Side-chain swaps in a nanobody modelled against a CGGC domain-containing protein

The target was a CGGC domain-containing protein from Eubacteriales, possibly one domain of a longer chain.

Target sequence: MKRIAMLTCLNATAICSSGGCFKAFNNRDKTFEIYKGEDVELCAFFHCNGCGCDYENDEAFHEKLDRIISMNLDSVHKGVCTFPKGNECEVIKKISERLEKSGVKIIKGTHQ

Starting nanobody: QVQLQESGGGLVQPGGSLRLSCAASGDTSSILVSGWYRQSPGKQRELVATIRSGGNTHHVYSVKGRFTISRENAKNAWYLQMNSLKPEDTGVYYCHALLRFRSESWGQGTQVTVSS

A model of the two together, with the target as the first chain:
């Protein structure tokens, strides 16, 4: 069984209901096509703590990230909202780097 | 803090086997993920395998089926069994612990050389 999560931009949640991400997962569409014919579990849907957060010193955020790391995920899909204007958000990049050190595969995209 | 001590590196012929050991001491309850990295000459350090206390493992594709990571929770130790070794496996192998609150710890490295 594959264990996965989605990571999206907190600021995007002001407008985005996340429905496209869940619809794509539920239908095994777009980047989730790799799970067709496999047992897969969506274990978490999570965000950064917002633009302007002090990633290095945000203890609450690092507790959240430790919990994510402890879930034994195989992959994390990053929503396109983590690439504002085509460039990866700096905090998302740091999150991705730490997740990769845990052995998690980082996949760009959900429904896009 | 967590201190890591490696052992088991050496010179071996292609097709041979080695077993690397990592012993952890200090605040070992802070370890989220135990792992092994390697660095070949002229290349960046790369992940080889990880294991969590619950036994869940990840191996990179190039070593899958040949290398096996394992963990002895009671001893705060983990191991890398390396079978069917190839010259491209040559490098310095580091044990690694991913720790709570964005911390990590590294061993000193042990040389593995696969040559006829």
């Amino acid at each position: 069984m594959k264990r996965i999560a989605m990571l999206t931009c907190l600021n995007a949640t002001a407008i985005c209901s996340s429905g496209g991400c869940f619809k794509a997962f539920n239908n095994r569409d777009k980047t989730f096509e790799i799970y067709k014919g496999e047992d897969v579990e969506l274990c978490a849907f999570f965000h950064c703590n917002g633009c302007g957060c002090d990633y290095e010193n945000d203890e609450a955020f690092h507790e959240k990230l430790d919990r994510i790391i402890s879930m034994n995920l195989d992959s994390v899909h990053k929503g396109v909202c983590t690439f504002p204007k085509g460039n990866e958000c700096e905090v998302i990049k740091k999150i991705s780097e730490r997740l990769e050190k845990s052995g998690v595969k980082i996949i760009k995209g959900t429904h896009q | 803090q967590v201190q890591l001590q490696e052992s088991g590196g050496g010179l071996v012929q292609p097709g041979g086997s080695l077993r690397l050991s990592c012993a952890a001491s200090g605040d070992t309850s802070s370890i989220l993920v135990s792992g092994w990295y390697r660095q070949s000459p002229g290349k960046q350090r790369e992940l080889v395998a990880t294991i969590r206390s619950g036994g869940n493992t990840h191996h990179v594709y190039s070593v899958k089926g040949r290398f096996t990571i394992s963990r002895e929770n009671a001893k705060n130790a983990w191991y890398l069994q390396m079978n069917s070794l190839k010259p491209e496996d040559t490098g310095v192998y580091y044990c690694h612990a991913l720790l709570r609150f964005r911390s990590e710890s590294w061993g000193q490295g042990t040389q593995v050389t696969v040559s006829s």

The site comprised a helical stretch of the target from E59 to S70, another from R98 to S102, and nearby loop residues including Y55, E56, N72, L73 and G103. Numbering is sequential along each chain, with no antibody scheme applied. The nanobody initially met the site through CDR1 (L32, V33), CDR2 (T50, R52, N56, H58) and CDR3 (L98 to E104).

Nothing was tested at the bench, and all structures and effects on binding are computed predictions. Each trial applied one or more swaps to the working design, the best nanobody so far, and swaps were carried forward only where stated.

Trial 1. L98R in CDR3 was strongly disfavored by the calculation. The leucine had rested against target I69, R98, K101 and S102, and with arginine the model found no reliable placement for the nanobody. A positive charge probably suited neither the hydrophobic isoleucine nor the basic side chains around it.

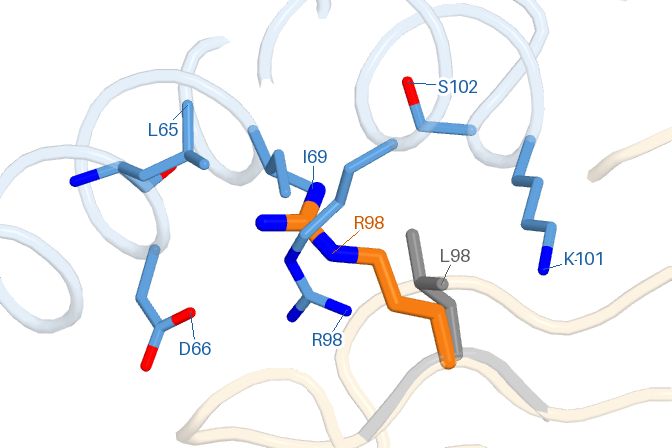
L98R, overlaid on the earlier pose, among target I69, R98, K101 and S102, with the old side chain gray, the new one orange and target residues blue. Here and below, any dashes link polar atoms that lie close in one sampled model; some don't hold up in repeat predictions, and the text doesn't count them.

Trial 2. L99G/R102G/E104V in CDR3 ranked far worse. Binder R102 had formed a salt bridge with target E56, E104 another with target K101, and the L99 backbone a hydrogen bond with target R98. The variant's pose was uncertain. Removing both charges or loosening the loop with glycines could each have contributed.

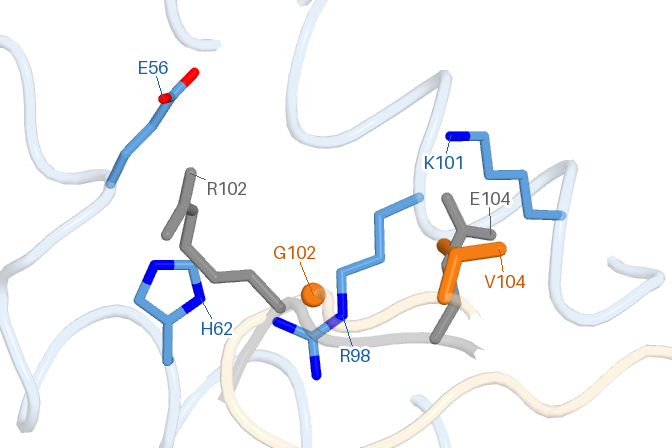
R102G and E104V with target E56, H62, R98 and K101.

Trial 3. L98I/S103Y in CDR3 underperformed in silico, and no dependable complex emerged. Isoleucine kept the hydrophobicity of binder position 98 but branched nearer the backbone, while tyrosine added bulk where the S103 backbone had bonded to target R98. Either might have disturbed the fit.

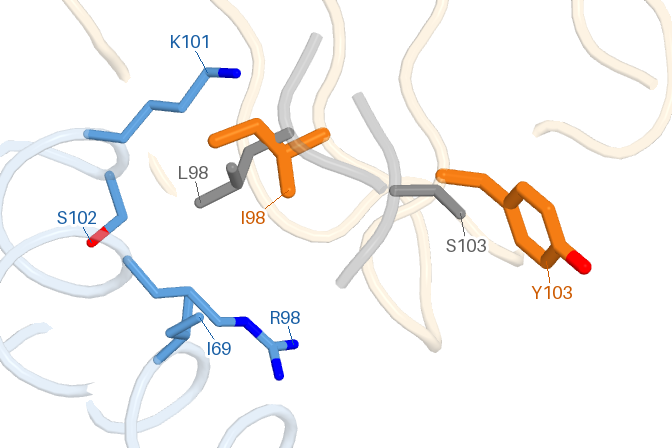
L98I and S103Y with target I69, R98, K101 and S102.

Trial 4. L98V/E104Q in CDR3 gave a large predicted loss, again without a credible pose. Valine offered less reach toward target I69, and glutamine lacked the charge that had paired with target K101. The two effects could not be separated.

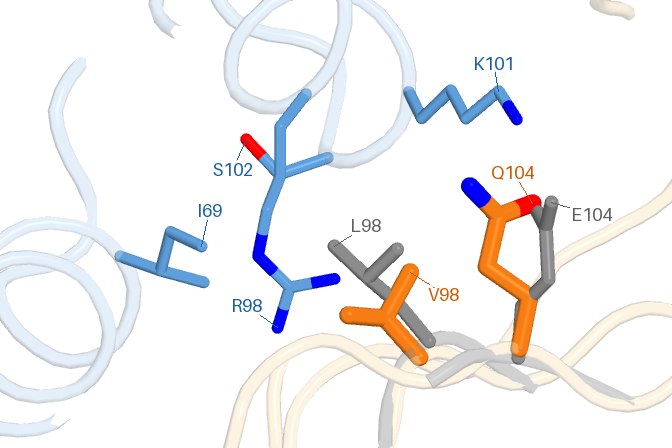
L98V and E104Q, overlaid on the earlier pose, with target I69, R98, K101 and S102.

Trial 5. H58K in CDR2 was predicted to boost binding and entered the working design. Like histidine, lysine hydrogen-bonded to the backbone of target L73 and lay against G103, but it added a hydrogen bond to target N72. Its flexible reach into this polar loop apparently outweighed the loss of contact between binder T50 and target S102.

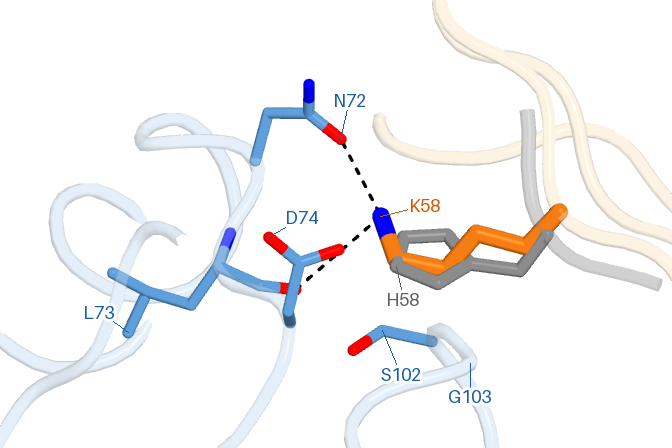
H58K with target N72, L73, D74 and G103.

Trial 6. R52N/R100Y/F101Y left the ranking essentially unchanged. In CDR2, R52 had hydrogen-bonded to target N72 and the backbones of I69 and S102, whereas asparagine only grazed N72. In CDR3, Y100 stayed against target D66 without arginine's salt bridge, and Y101 moved from target H62 to E63 while keeping its backbone bond to D66. Both arginines thus seemed dispensable, unless gains concealed losses.

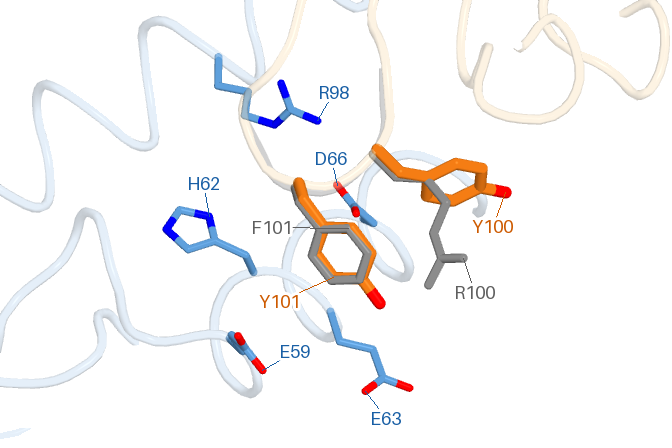
F101Y and R100Y with target H62, E63 and D66.

Trial 7. V33L/R52K/N56S, spanning CDR1 and CDR2, was predicted to diminish binding sharply. Binder V33 had touched target S102, and R52 and N56 had both hydrogen-bonded to target N72. The variant could not be placed with confidence, so crowding by leucine and lost bonds to N72 remained only possible causes.

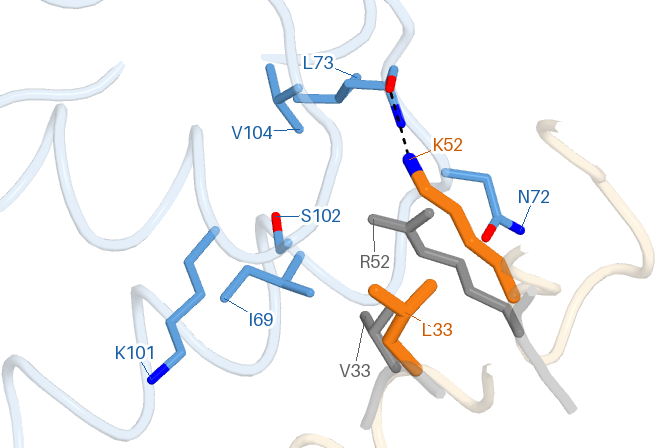
R52K and V33L with target I69, N72 and S102.

Trial 8. F101S in CDR3 ranked worse. Serine preserved the backbone hydrogen bond to target D66 but gave up the ring's contact with target H62. New contacts from binder R102 to target Y55 and H62 did not make up the difference, suggesting that position 101 needed a side chain large enough to cover part of the helix.

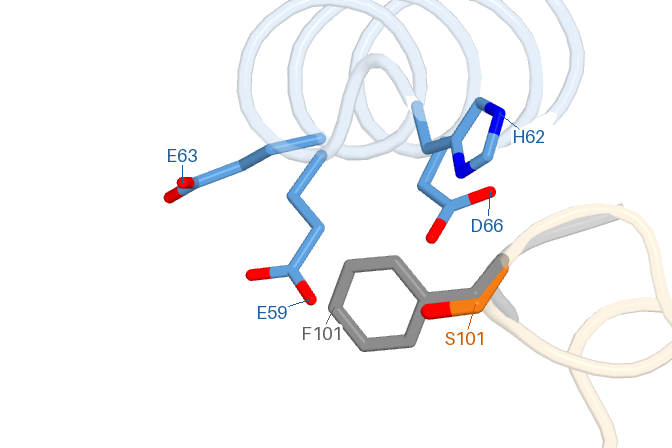
F101S with target E59, H62, E63 and D66.

Trial 9. R52Y in CDR2 was disfavored by the calculation. Tyrosine lay against target I69, N72 and S102 and hydrogen-bonded to S102, and binder T50 regained its contact with that serine. Arginine's bonds to target I69 and N72 disappeared, but they had also been absent in trial 6, so the contacts did not readily explain the result.

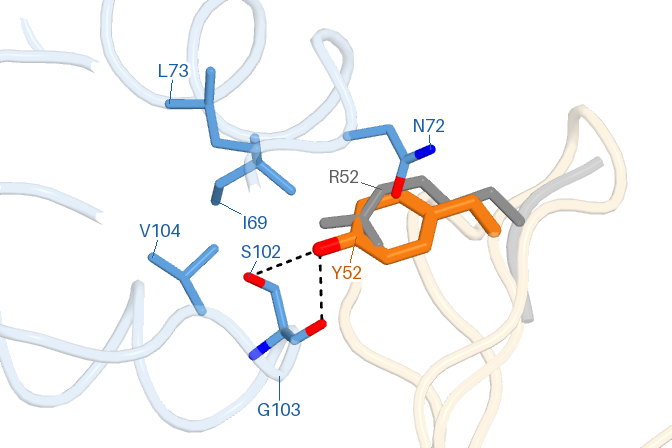
R52Y with target I69, N72 and S102.

Trial 10. F101M in CDR3 produced no appreciable predicted change. Methionine retained the contact with target H62 and the backbone bond to D66, and also reached target E59. Set beside the serine variant, this implied that bulk mattered more than aromaticity here.

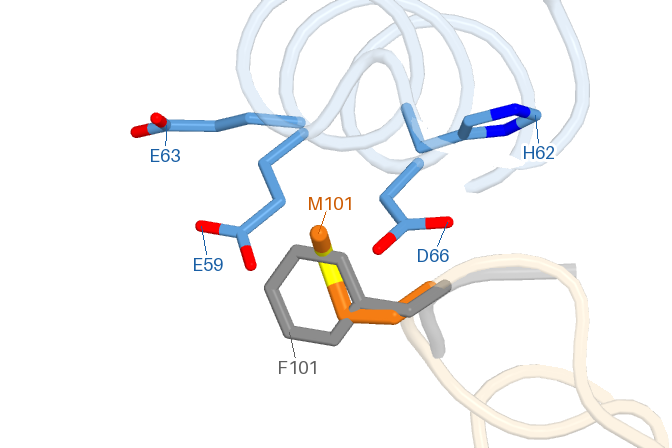
F101M with target E59, H62 and D66.

Trial 11. L32V/L99T, in CDR1 and CDR3, underperformed badly in silico and yielded no trustworthy pose. Binder L32 had covered target D66 and I69, and the L99 backbone had bonded to target R98. Valine may have been too short, or threonine may have altered the loop's shape.

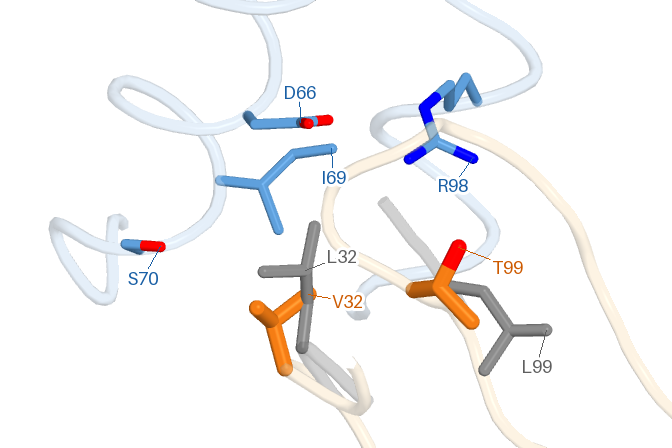
L32V and L99T, overlaid on the earlier pose, with target D66, I69, S70 and R98.

Trial 12. R52N/R102K, in CDR2 and CDR3, brought a predicted gain, and both swaps were carried forward. The nanobody shifted, with N52 hydrogen-bonding to the backbones of target S70 and M71 in place of arginine's bonds to I69, N72 and S102. K102 kept the salt bridge to target E56 and lay against H62 and R98. Binder L32 and V33 reached target S70 and I69, respectively. The smaller residues may have allowed this reseating, but neither swap was tested alone.

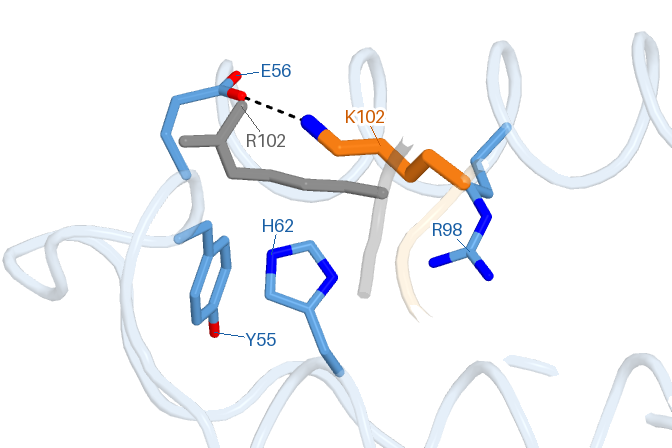
R102K with target Y55, E56, H62 and R98.

Trial 13. T50H/N56E/E104D, in CDR2 and CDR3, ranked much worse. The pose moved, and H50 only brushed target E100 to G103, whereas threonine had hydrogen-bonded to target N72. E56 of the binder brought a negative charge close to target D74, a likely source of repulsion. D104 formed a salt bridge with target K101, where glutamate had lacked a stable partner in the preceding pose, but this did not rescue the variant.

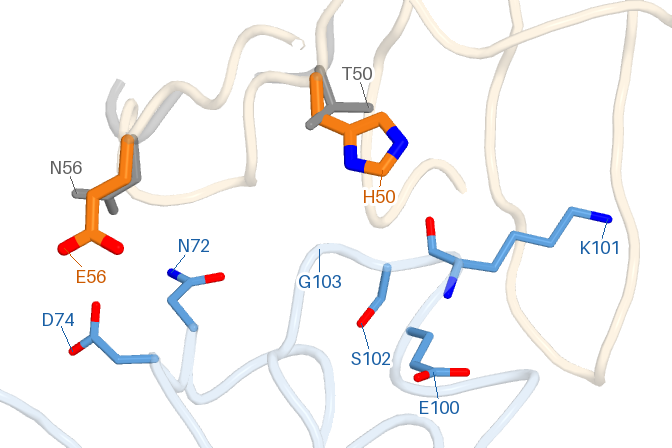
T50H and N56E, with the old binder overlaid on the new pose, near target N72, D74, K101 and S102.

Trial 14. L32I/T50A/T57P, in CDR1 and CDR2, was heavily disfavored by the calculation. In a displaced pose, I32 touched target I69 but no longer D66 or S70, and A50 lost threonine's hydrogen bonds to target N72. Position 57 had made little contact, so any harm from proline probably came through the backbone. No single swap could be blamed.

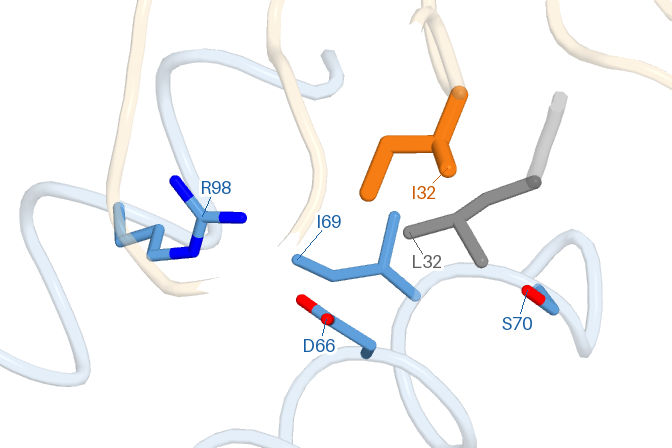
L32I with target D66, I69 and S70.

Trial 15. R100Y/F101Y/K102N in CDR3 outperformed the working design in silico and replaced it. Y100 lay against target D66 without the former salt bridge, and Y101 moved from target H62 to E63, retaining its backbone bond to D66. N102 gave up the salt bridge to target E56, instead hydrogen-bonding to Y55 and nestling against Y55 and H62. This design differed from the trial 6 variant only in having asparagine rather than arginine at 102. In this background, a short neutral amide therefore appeared to suit the site better.

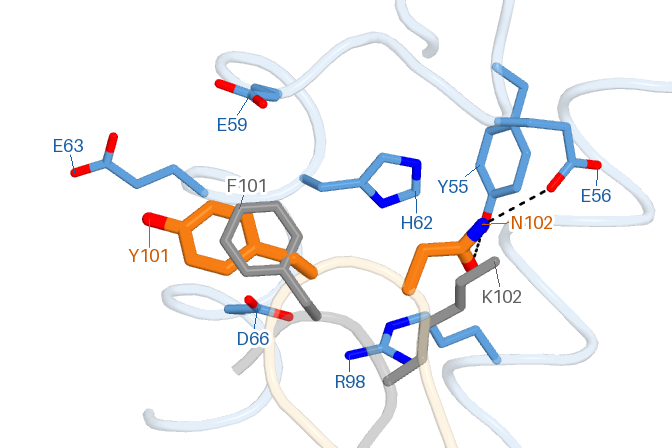
K102N and F101Y with target Y55, E56, H62, E63 and D66.

Trial 16. K58F/L98D/Y101K, in CDR2 and CDR3, led to a steep predicted loss. The nanobody repositioned, and F58 lay against target E100 and K101, without lysine's hydrogen bonds to N72 and L73. D98 exchanged leucine's packing for a salt bridge with target R98. Binder K101 kept the backbone bond to target D66 but lost the contact with E63, and binder L99 lost its backbone bond to target R98.

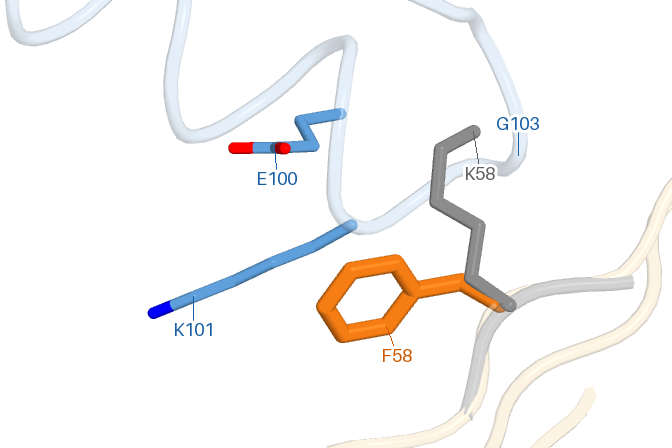
K58F, with the old binder overlaid on the new pose, near target E100, K101 and G103.

Trial 17. L98D alone was predicted to diminish binding severely, leaving no well-defined complex. Aspartate might seem complementary to target R98 and K101, but leucine had probably been using the nonpolar stems of those side chains. With both charges disfavored at this position, hydrophobic fit was the likelier requirement.

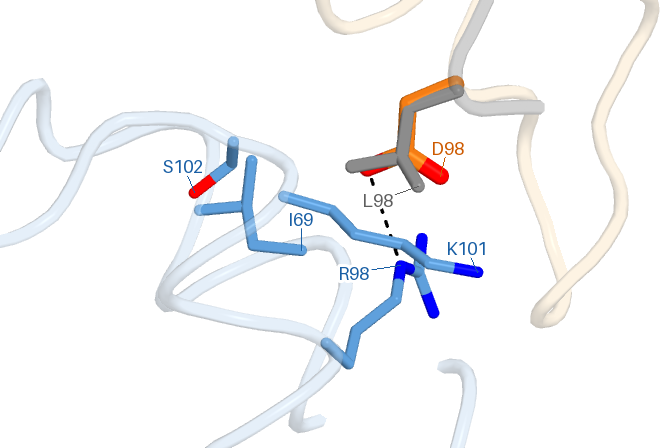
L98D with target I69, R98, K101 and S102.

Trial 18. N102R/S103T/E104L in CDR3 ranked far worse, and its pose was unresolved. The swaps removed the amide that had bonded to target Y55, added branching beside a backbone bond to target R98, and eliminated the charge paired with target K101. Arginine at 102 had been compatible with a defined pose earlier, so it was unlikely to be the whole cause.

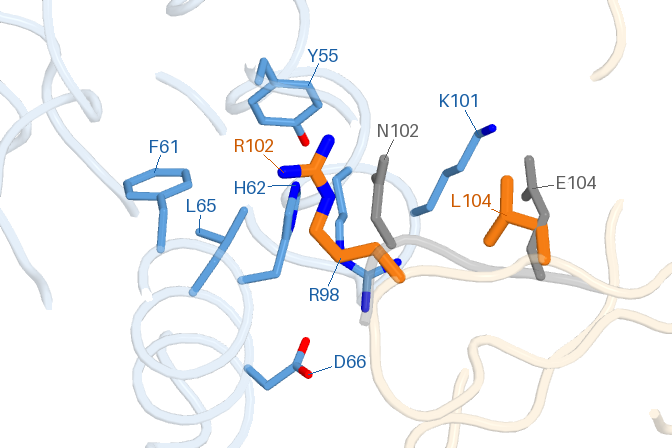
N102R and E104L, overlaid on the earlier pose, with target Y55, H62, R98 and K101.

The best design overall came from trial 15 and carried R52N/H58K/R100Y/F101Y/R102N relative to the start. It ranked far better than the starting nanobody, although its predicted interface was only moderately confident.

Final nanobody: QVQLQESGGGLVQPGGSLRLSCAASGDTSSILVSGWYRQSPGKQRELVATINSGGNTKHVYSVKGRFTISRENAKNAWYLQMNSLKPEDTGVYYCHALLYYNSESWGQGTQVTVSS

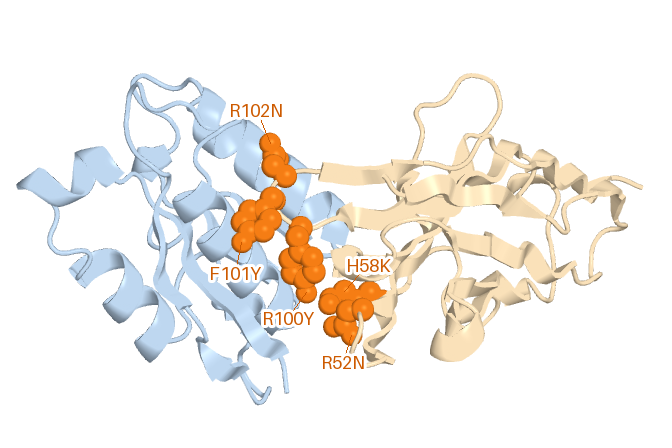
The final complex, with the target pale blue, the binder pale orange and side chains differing from the start as orange spheres.

For this target, the predictions favored a CDR3 anchored by leucine at 98 against target R98, K101 and S102, with backbone hydrogen bonds from binder 99 and 103 to target R98 and from binder 101 to target D66. They favored a bulky side chain at binder 101 along the helix bearing target H62 and E63, accepted tyrosine at 100, and preferred asparagine at 102 beside target Y55. Salt bridges to target E56 and D66 were not essential. In CDR2, they favored lysine at 58, bonding to target N72 and L73, and accommodated asparagine at 52. Binder L32 over target I69, V33 against target S102, N56 beside target N72 and E104 paired with target K101 also appeared worth keeping, though they were changed only alongside other residues.

The calculations most clearly disfavored a charge of either sign at binder 98, serine at 101 and tyrosine at 52. With less certainty, because the swaps came in groups, they also argued against isoleucine or valine at 32 or 98, replacing T50, removing the charge at 104, and placing an acid at 56 near target D74.